Target, a Pedobacter protein containing an RNA polymerase sigma-70 region 4 type 2 domain: MPYKHYHDHELAELLQSGDERAYAEIYHRYHACLYIHAFKRLQLREECRDLIHELFTILWIKRSEIIFKTTLSGYLYAAVRNRIFDLLAKQKLEKSYVQSIQHFAEHGLVTTDYLARQNQLRAIIDQEIASLPPRTRQIFEMSRKHFLSHQEIAKALNLSEQTVKSTVNNALKVLRVKLGTMMSIHPPIFF

Starting minibinder, 65 residues: DDDDDDKAQELLKMLKEYLQSDDDDEAEDKLEDLIEELIEYGKNNGGNKELVSYIFSVAIIMVNL

Predicted structure:
Amino acid sequence: MPYKHYHDHELAELLQSGDERAYAEIYHRYHACLYIHAFKRLQLREECRDLIHELFTILWIKRSEIIFKTTLSGYLYAAVRNRIFDLLAKQKLEKSYVQSIQHFAEHGLVTTDYLARQNQLRAIIDQEIASLPPRTRQIFEMSRKHFLSHQEIAKALNLSEQTVKSTVNNALKVLRVKLGTMMSIHPPIFF
Amino acid sequence: DDDDDDKAQELLKMLKEYLQSDDDDEAEDKLEDLIEELIEYGKNNGGNKELVSYIFSVAIIMVNL
């Protein structure tokens, strides 16, 4: 490794100039300790792997735009920590929604048939996802079930990132339209 | 009582506006607003409204997509 003995600030300058070898040295230096740091807080191997992969992908893509106001190490650990906070906040929000449903059920806002209706509605949504055009379904599932970035999907399928983004958004719009149509034909009270 | 019926119809209108939204960022904002209003409705009302239960089901499913 030609840069094995370089200081971090030297690697950061080389990275900013587009040096792939400096990028590789930064990765080798930091990948494992950043992963361990994330794993201590998340305890989820795949989410930690995806987080670290995303961080290094962004580091390379934005290499000429990043301003290292502190050390390279400080930048990397702050980025991991901020992403960890975002993930934990999202998990708490999803748990709060489930607890709100429980609260509605216990206080009579959710009828005794709620679970049956939700199962029927979920089955309709699942059927609509399965009925998406084959390429649209493939892209949607890569994004939402396999957690690939739009850039990773674009590379894998030889598409632009914008095409991937619009395809996922159009799939979501199809699902919203389906539900809107159902509400017009089958009033919610009768589910 | 009458206020509960008006609020349930307001929530239904919010759901319809979300489902009809063409802009993806606007749709996401509307869904978040709807979830917040549904949570607040549940805290303040003990009414047994099947309509509000359906609105919750749709909102939760879309959040998890």
């Amino acid at each position: 490794m030609p840069y094995k003995h370089y200081h971090d600030h030297e690697l950061a300058e080389l990275l900013q100039s587009g040096d792939e070898r400096a990028y590789a040295e930064i990765y080798h230096r930091y990948h494992a300790c950043l992963y361990i740091h994330a794993f201590k807080r998340l305890q989820l191997r795949e989410e930690c792997r995806d987080l670290i992969h995303e961080l290094f992908t962004i580091l390379w893509i934005k290499r000429s735009e990043i301003i290292f106001k502190t050390t390279l190490s400080g930048y990397l650990y702050a980025a991991v920590r901020n992403r960890i906070f975002d993930l934990l906040a999202k998990q708490k929000l999803e748990k709060s929604y489930v607890q709100s449903i429980q609260h509605f059920a216990e206080h009579g806002l959710v009828t005794t048939d709620y679970l049956a209706r939700q199962n029927q509605l979920r089955a309709i949504i699942d059927q609509e996802i399965a009925s998406l055009p084959p390429r649209t379904r493939q892209i949607f599932e890569m994004s939402r079930k396999h957690f690939l970035s739009h850039q990773e999907i674009a590379k894998a399928l030889n598409l632009s990132e914008q095409t991937v983004k619009s395809t996922v958004n159009n799939a979501l719009k199809v699902l919203r339209v389906k539900l809107g149509t159902m509400m017009s034909i089958h009033p919610p009270i009768f589910f | 009582d009458d206020d509960d019926d008006d609020k349930a119809q307001e929530l239904l209108k919010m759901l319809k506006e979300y489902l009809q939204s063409d802009d993806d960022d606007e749709a996401e904002d509307k869904l978040e607003d709807l979830i917040e209003e549904l949570i607040e409705y549940g805290k303040n009302n003990g009414g047994n409204k099947e309509l509000v239960s359906y609105i919750f089901s749709v909102a939760i499913i879309m959040v998890n997509l």

The site is mostly helical. The binder's first helix lies against target Arg176, Leu179 and Met183, its second reaches Ser100, His103 and Asn169, and its third runs past Phe104, Tyr114 and Leu121. Residues numbered up to 65 are the binder's unless marked otherwise, and higher numbers are the target's.

All structures and binding effects here are computed estimates, untested by experiment. Each mutant is compared with the parent, the best design so far.

## Leu19 and Leu65

Problem: What do L19V, in the first helix, and L65F, at the C-terminus, do together?

Solution: They are predicted to weaken binding. In the parent, Leu19 rests on Arg176, Leu179 and Gly180, while Leu65 touches Ile125, Leu172 and Leu175. The mutant cannot be placed reliably on the target, so neither swap can be singled out.

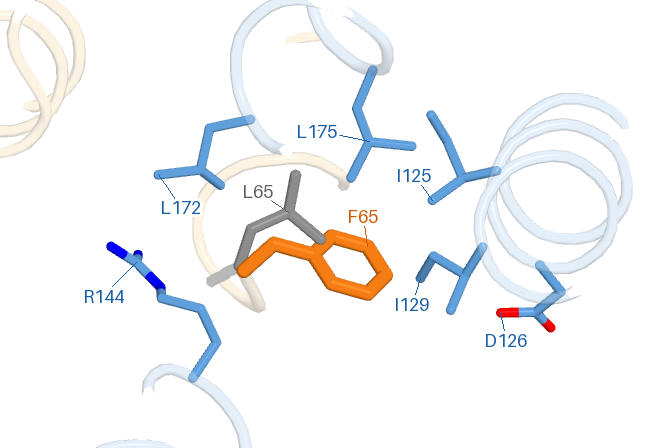
L65F near target Ile125, Arg144, Leu172 and Leu175, with the old side chain gray, the new one orange and target residues blue. In every panel, a dashed line is a polar contact in that particular model; the text goes by what most predictions agree on, which may be fewer bonds.

## Lys43

Problem: What happens when K43A trims a side chain in the second helix?

Solution: Predicted binding is essentially unchanged. Lys43 only grazes His103, and alanine makes no lasting contact, so there seems little to lose. The parent stays.

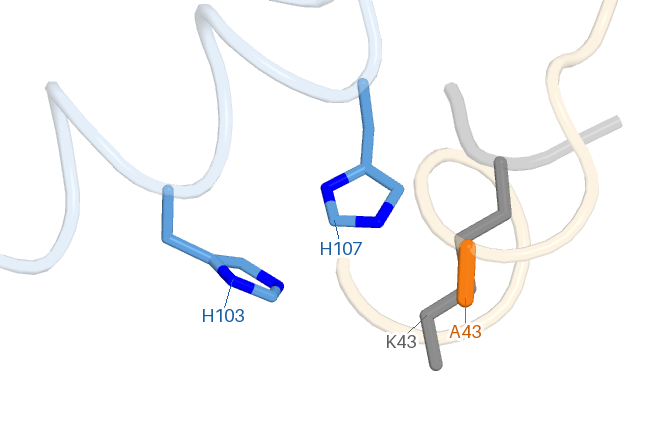
K43A beside target His103 and His107.

## Ile60

Problem: How does I60M, in the third helix, fare?

Solution: This swap is predicted to strengthen binding, and the mutant becomes the parent. Isoleucine lies against Tyr97 and Ile101, whereas the flexible, unbranched methionine just brushes Tyr114 and Gln118. Lys16 also leaves Met183. These sparser contacts do not explain the gain.

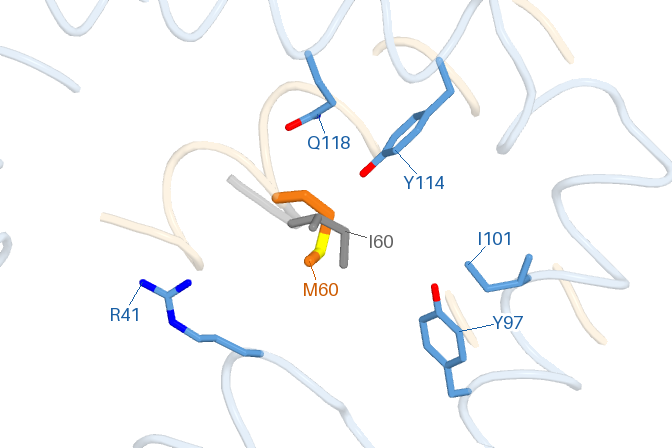
I60M with target Tyr97, Ile101, Tyr114 and Gln118.

## Met60

Problem: What if M60Q puts a polar side chain of similar length there?

Solution: Glutamine is predicted to weaken binding, so methionine stays. Light contacts with Tyr114 and Gln118 become hydrogen bonds, while Phe56 loses Tyr114. The new bonds may not repay the cost of stripping water from an amide.

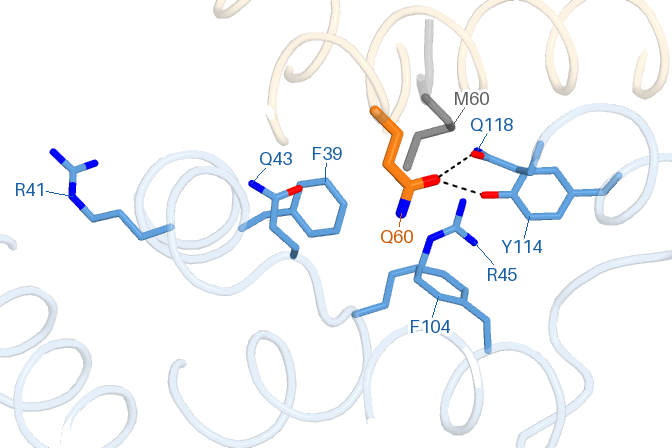
M60Q with target Phe104, Tyr114 and Gln118.

## Lys43 and Leu65

Problem: What comes of pairing K43H with L65F?

Solution: Predicted binding holds about level, and the parent stays. Histidine touches His103, as lysine does. Phe65 lies against Phe140, Arg144, Leu172 and Leu175, but the backbone hydrogen bond to Arg144 goes. The binder shifts, and Glu28 forms a salt bridge with the target's Arg45. Gains and losses may cancel.

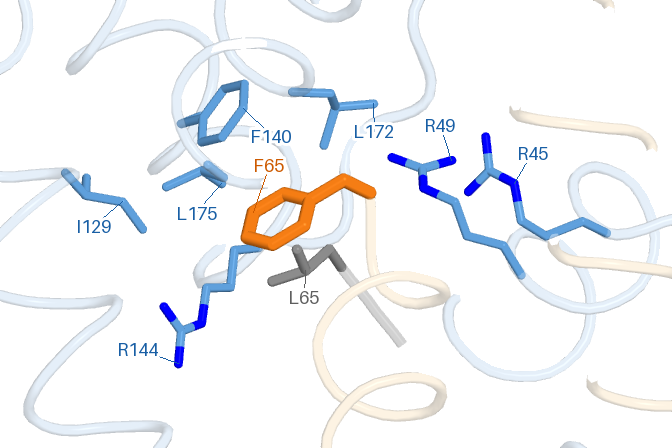
L65F among target Phe140, Arg144, Leu172 and Leu175.

## Val58 and Leu65

Problem: How do V58I, in the third helix, and L65A combine?

Solution: The pair is predicted to strengthen binding, and both swaps are kept. Ile58, one carbon larger, adds Leu121 to valine's contact with Leu179. Ala65 gives up the Arg144 hydrogen bond and only skims that area. Met62 gains Leu175, while Leu19 loses Gly180. Fuller nonpolar packing may help, though the swaps are not tested separately.

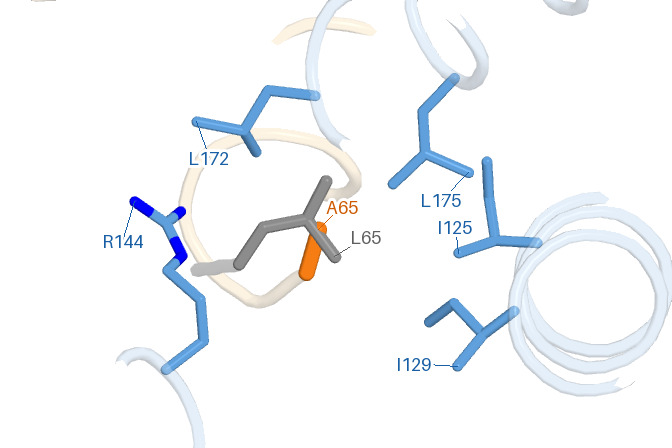
L65A near target Ile125, Arg144, Leu172 and Leu175.

## Asp24 and Ile39

Problem: What do D24Q and I39K do in the second helix?

Solution: They leave predicted binding much the same, and neither is kept here. Gln24 trades aspartate's hydrogen bond to Asn169 for one to Arg176, still touches Asn169 and reaches Leu172. Lys39 leans on Ser100, just as isoleucine does. Added contacts from Ala27 to Arg176 and Leu38 to Phe104 bring no clear benefit.

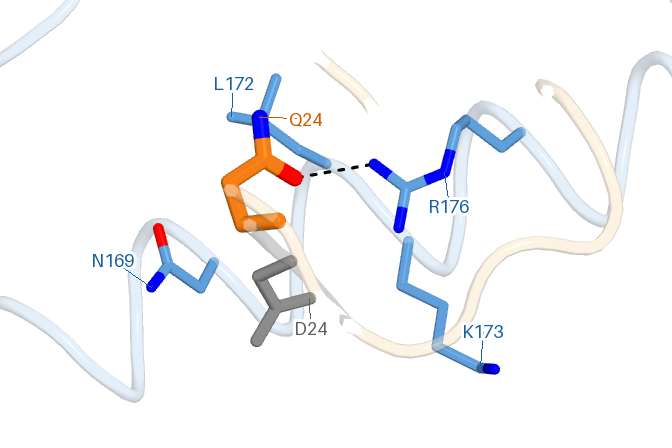
D24Q with target Asn169, Leu172, Lys173 and Arg176.

## Gln20, Asp24, Leu38 and Phe56

Problem: What is the joint effect of Q20A, D24Q, L38M and F56A?

Solution: Together they are predicted to strengthen binding, and all four carry forward. Position 20 makes no lasting contact either way, and Gln24 again bonds to Arg176. Met38 settles against Phe104, which leucine only grazes. Ala56 keeps Phe104 but gives up Tyr114. Met60 gains Ile101, while Ser53 and Ser57 lose hydrogen bonds to Arg117. Removing the ring may let the helices seat differently around Phe104, but the credit belongs to the group.

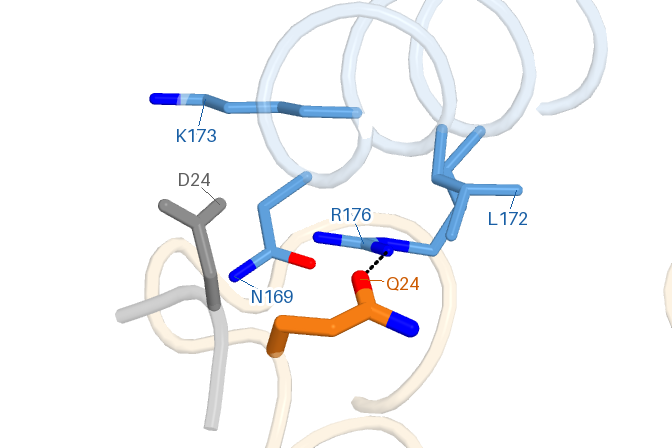
D24Q beside target Asn169, Leu172, Lys173 and Arg176.

## Asp1, Asp6 and Ile39

Problem: What follows from D1S and D6K, near the N-terminus, plus I39K?

Solution: Stronger binding is predicted, making this mutant the parent. Positions 1 and 6 have no stable target contact before or after. Lys39 keeps isoleucine's packing on His103 and Phe104, adds packing and a hydrogen bond at Ser100, and bonds to His103 through the backbone. Lys43 loses its packing against His107.

Lysine's long stem and polar tip plausibly suit this mixed surface. Yet I39K brings no gain in its earlier pairing, so its surroundings or the less acidic N-terminus may matter.

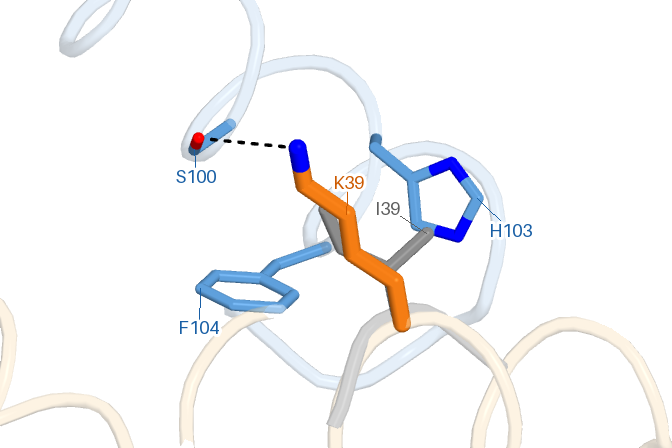
I39K with target Ser100, His103 and Phe104.

## Lys43 again

Problem: How does the uncharged swap K43Q compare?

Solution: It is predicted to weaken binding and is dropped. Lysine brushes His103 and His107, glutamine only His103. Despite new contacts elsewhere, Lys39 loses both hydrogen bonds and Lys49 loses its bond to the His107 backbone. Since alanine and histidine are tolerated in earlier parents, the cost may lie in these indirect changes.

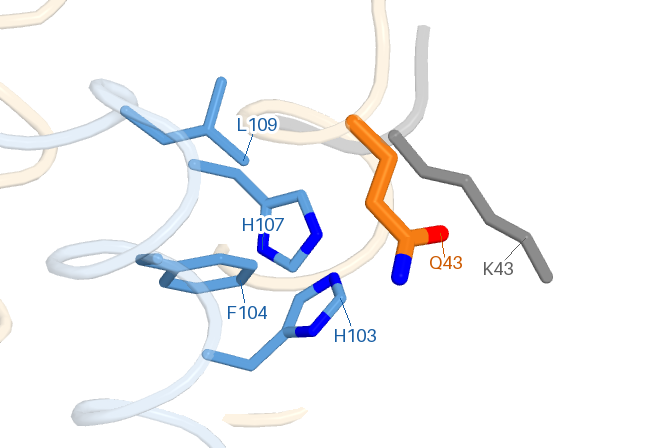
K43Q near target His103, Phe104, His107 and Leu109.

## Ala27 and Lys39

Problem: What do A27T and K39L do in the second helix?

Solution: The models predict weaker binding, so the parent stays. Thr27 touches Arg176 as alanine does, but Leu39 keeps none of lysine's contacts with Ser100, His103 and Phe104. The binder shifts, and Gln24 bonds to Asn169 instead of Arg176. Losing lysine's reach and polar tip is a plausible cause, though threonine may contribute.

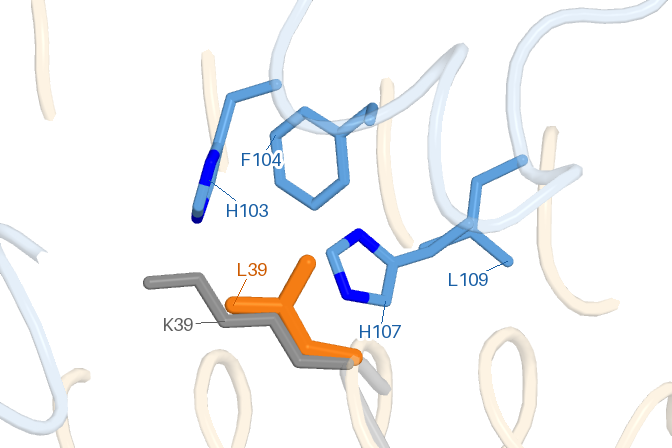
K39L near target His103, Phe104, His107 and Leu109, with the old binder laid onto the new pose.

## Lys16, Leu19, Ser21 and Ile61

Problem: How does a mutant carrying K16W, L19F, S21A and I61W fare?

Solution: It is predicted to weaken binding greatly and is discarded. In the parent, Lys16 touches Met183, Leu19 and Ser21 engage Arg176, and Ile61 rests on Leu121 and Arg122. No dependable binding pose emerges for the mutant. Three large rings may overcrowd the interface, but there are no modeled contacts to confirm this.

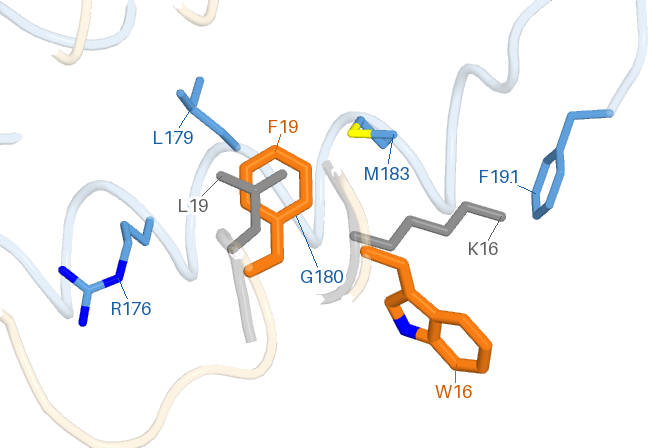
L19F and K16W near target Arg176, Leu179, Gly180 and Met183, with the mutant laid onto the parent's pose.

## Leu51

Problem: What does L51W do early in the third helix?

Solution: Tryptophan is predicted to weaken binding, and leucine stays. Leu51 sits against Pro188, whereas the larger ring merely grazes Phe191. The binder moves, and Lys39 loses its packing on Ser100 and His103. Although Ile61 and Met62 gain contacts, the extra bulk seems to unseat another part of the interface.

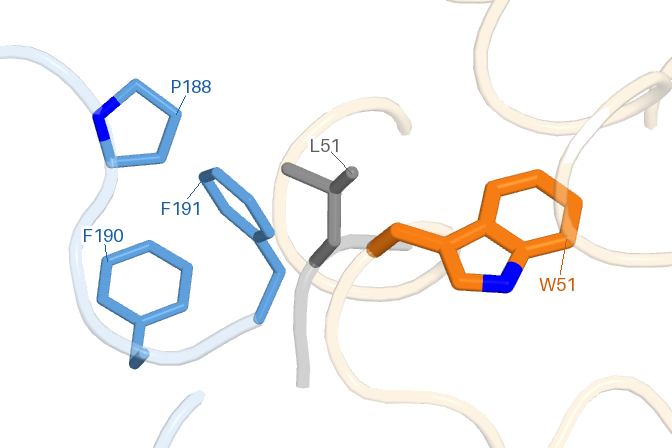
L51W with target Pro188, Phe190 and Phe191.

## Gly42 and Ala65

Problem: What results from G42L, in the second helix, with A65G?

Solution: Much weaker binding is predicted, and neither swap is kept. Gly42 lightly touches His107 and Leu109, while leucine meets Phe104 instead. The backbone bond that Ala65 makes to Arg144 in this parent moves to Arg122. Lys39 loses His103 and its packing on Ser100. Leucine may act as a wedge, and glycine may loosen the tail, but their effects cannot be separated.

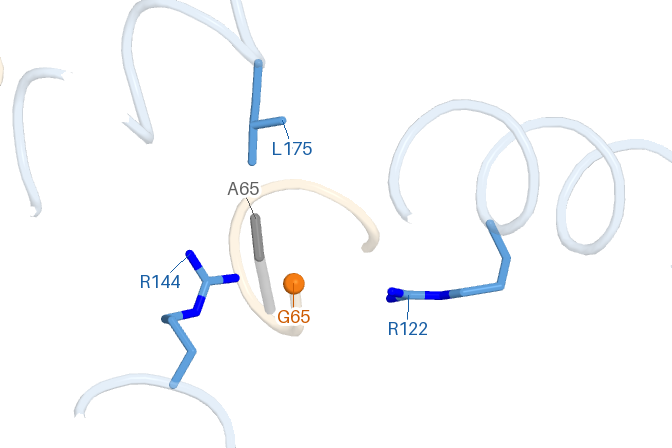
A65G with target Arg122, Arg144 and Leu175.

## Leu19

Problem: What does L19V do alone?

Solution: This swap is predicted to weaken binding, so leucine stays. Valine keeps Arg176 and Gly180 but exchanges Leu179 for Val177. The binder shifts, separating Gln24 from Asn169 and Lys39 from His103. Valine is shorter and less suited to helices, which may also help explain its earlier result alongside L65F.

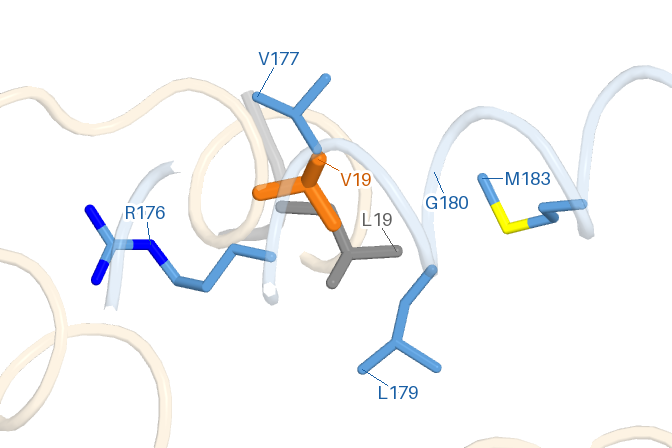
L19V with target Arg176, Val177, Leu179 and Gly180.

## Lys39, Ser53 and Ser57

Problem: What happens when K39S joins S53Y and S57W in the third helix?

Solution: The trio is predicted to weaken binding sharply and is not kept. Ser39 makes none of lysine's contacts. Ser53 hydrogen-bonds to Thr111 and the Leu109 backbone, but tyrosine finds no stable partner. Trp57 touches Tyr114 and Gln118, losing serine's Arg117 contact and backbone bond to Gln118. The binder shifts, and Leu51 leaves Pro188. Lost polar anchors and added bulk may both contribute.

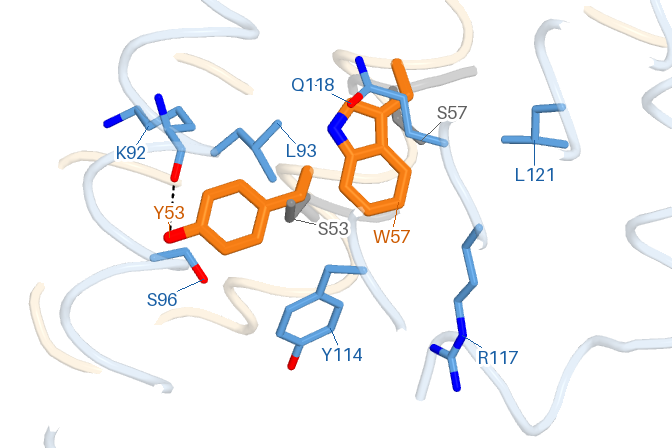
S57W and S53Y near target Tyr114, Arg117, Gln118 and Leu121, with the old binder laid onto the new pose.

## What the target favors

The best design comes from the D1S, D6K and I39K mutant: SDDDDKKAQELLKMLKEYLASDDQDEAEDKLEDLIEEMKEYGKNNGGNKELVSYIASIAMIMVNA

It also carries Q20A, D24Q, L38M, F56A, V58I, I60M and L65A. Its interface is modeled with confidence, and it is predicted to bind far more strongly than the starting design.

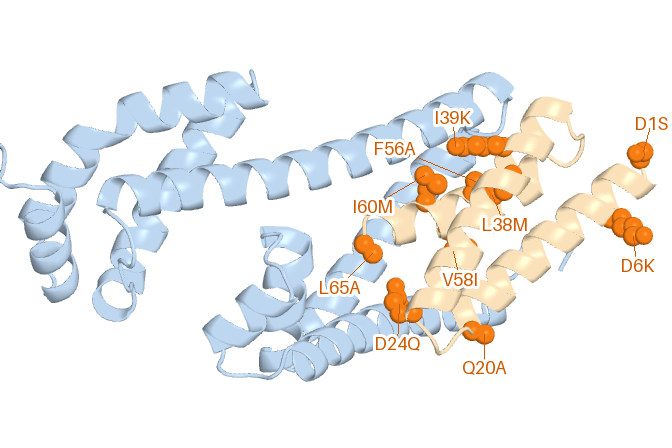
The final complex, with the target pale blue, the binder pale orange and side chains that differ from the start as orange spheres.

The predictions favor medium-sized nonpolar side chains at the center: Leu19 against Arg176 and Leu179, Leu51 on Pro188, and Met60 among Tyr97, Ile101 and Phe104. Single swaps support these three choices. Met38 and Ala56 share Phe104, while Ile58, Ile61 and Met62 cover Met183, Leu121 and Leu175, respectively.

With less direct evidence, they favor polar anchors around that packing: Lys39 at Ser100 and His103, Gln24 at Arg176, Asp22 opposite Lys173, and small serines at 53 and 57. Ala65 supplies a backbone bond to Arg144.

They disfavor valine at 19, tryptophan at 51, and glutamine at 43 or 60. Combinations that add bulk at 42, at 53 and 57, or at 16, 19 and 61 fare worst. The modeled preference is for side chains that fit their own patch without dislodging the binder's other anchors.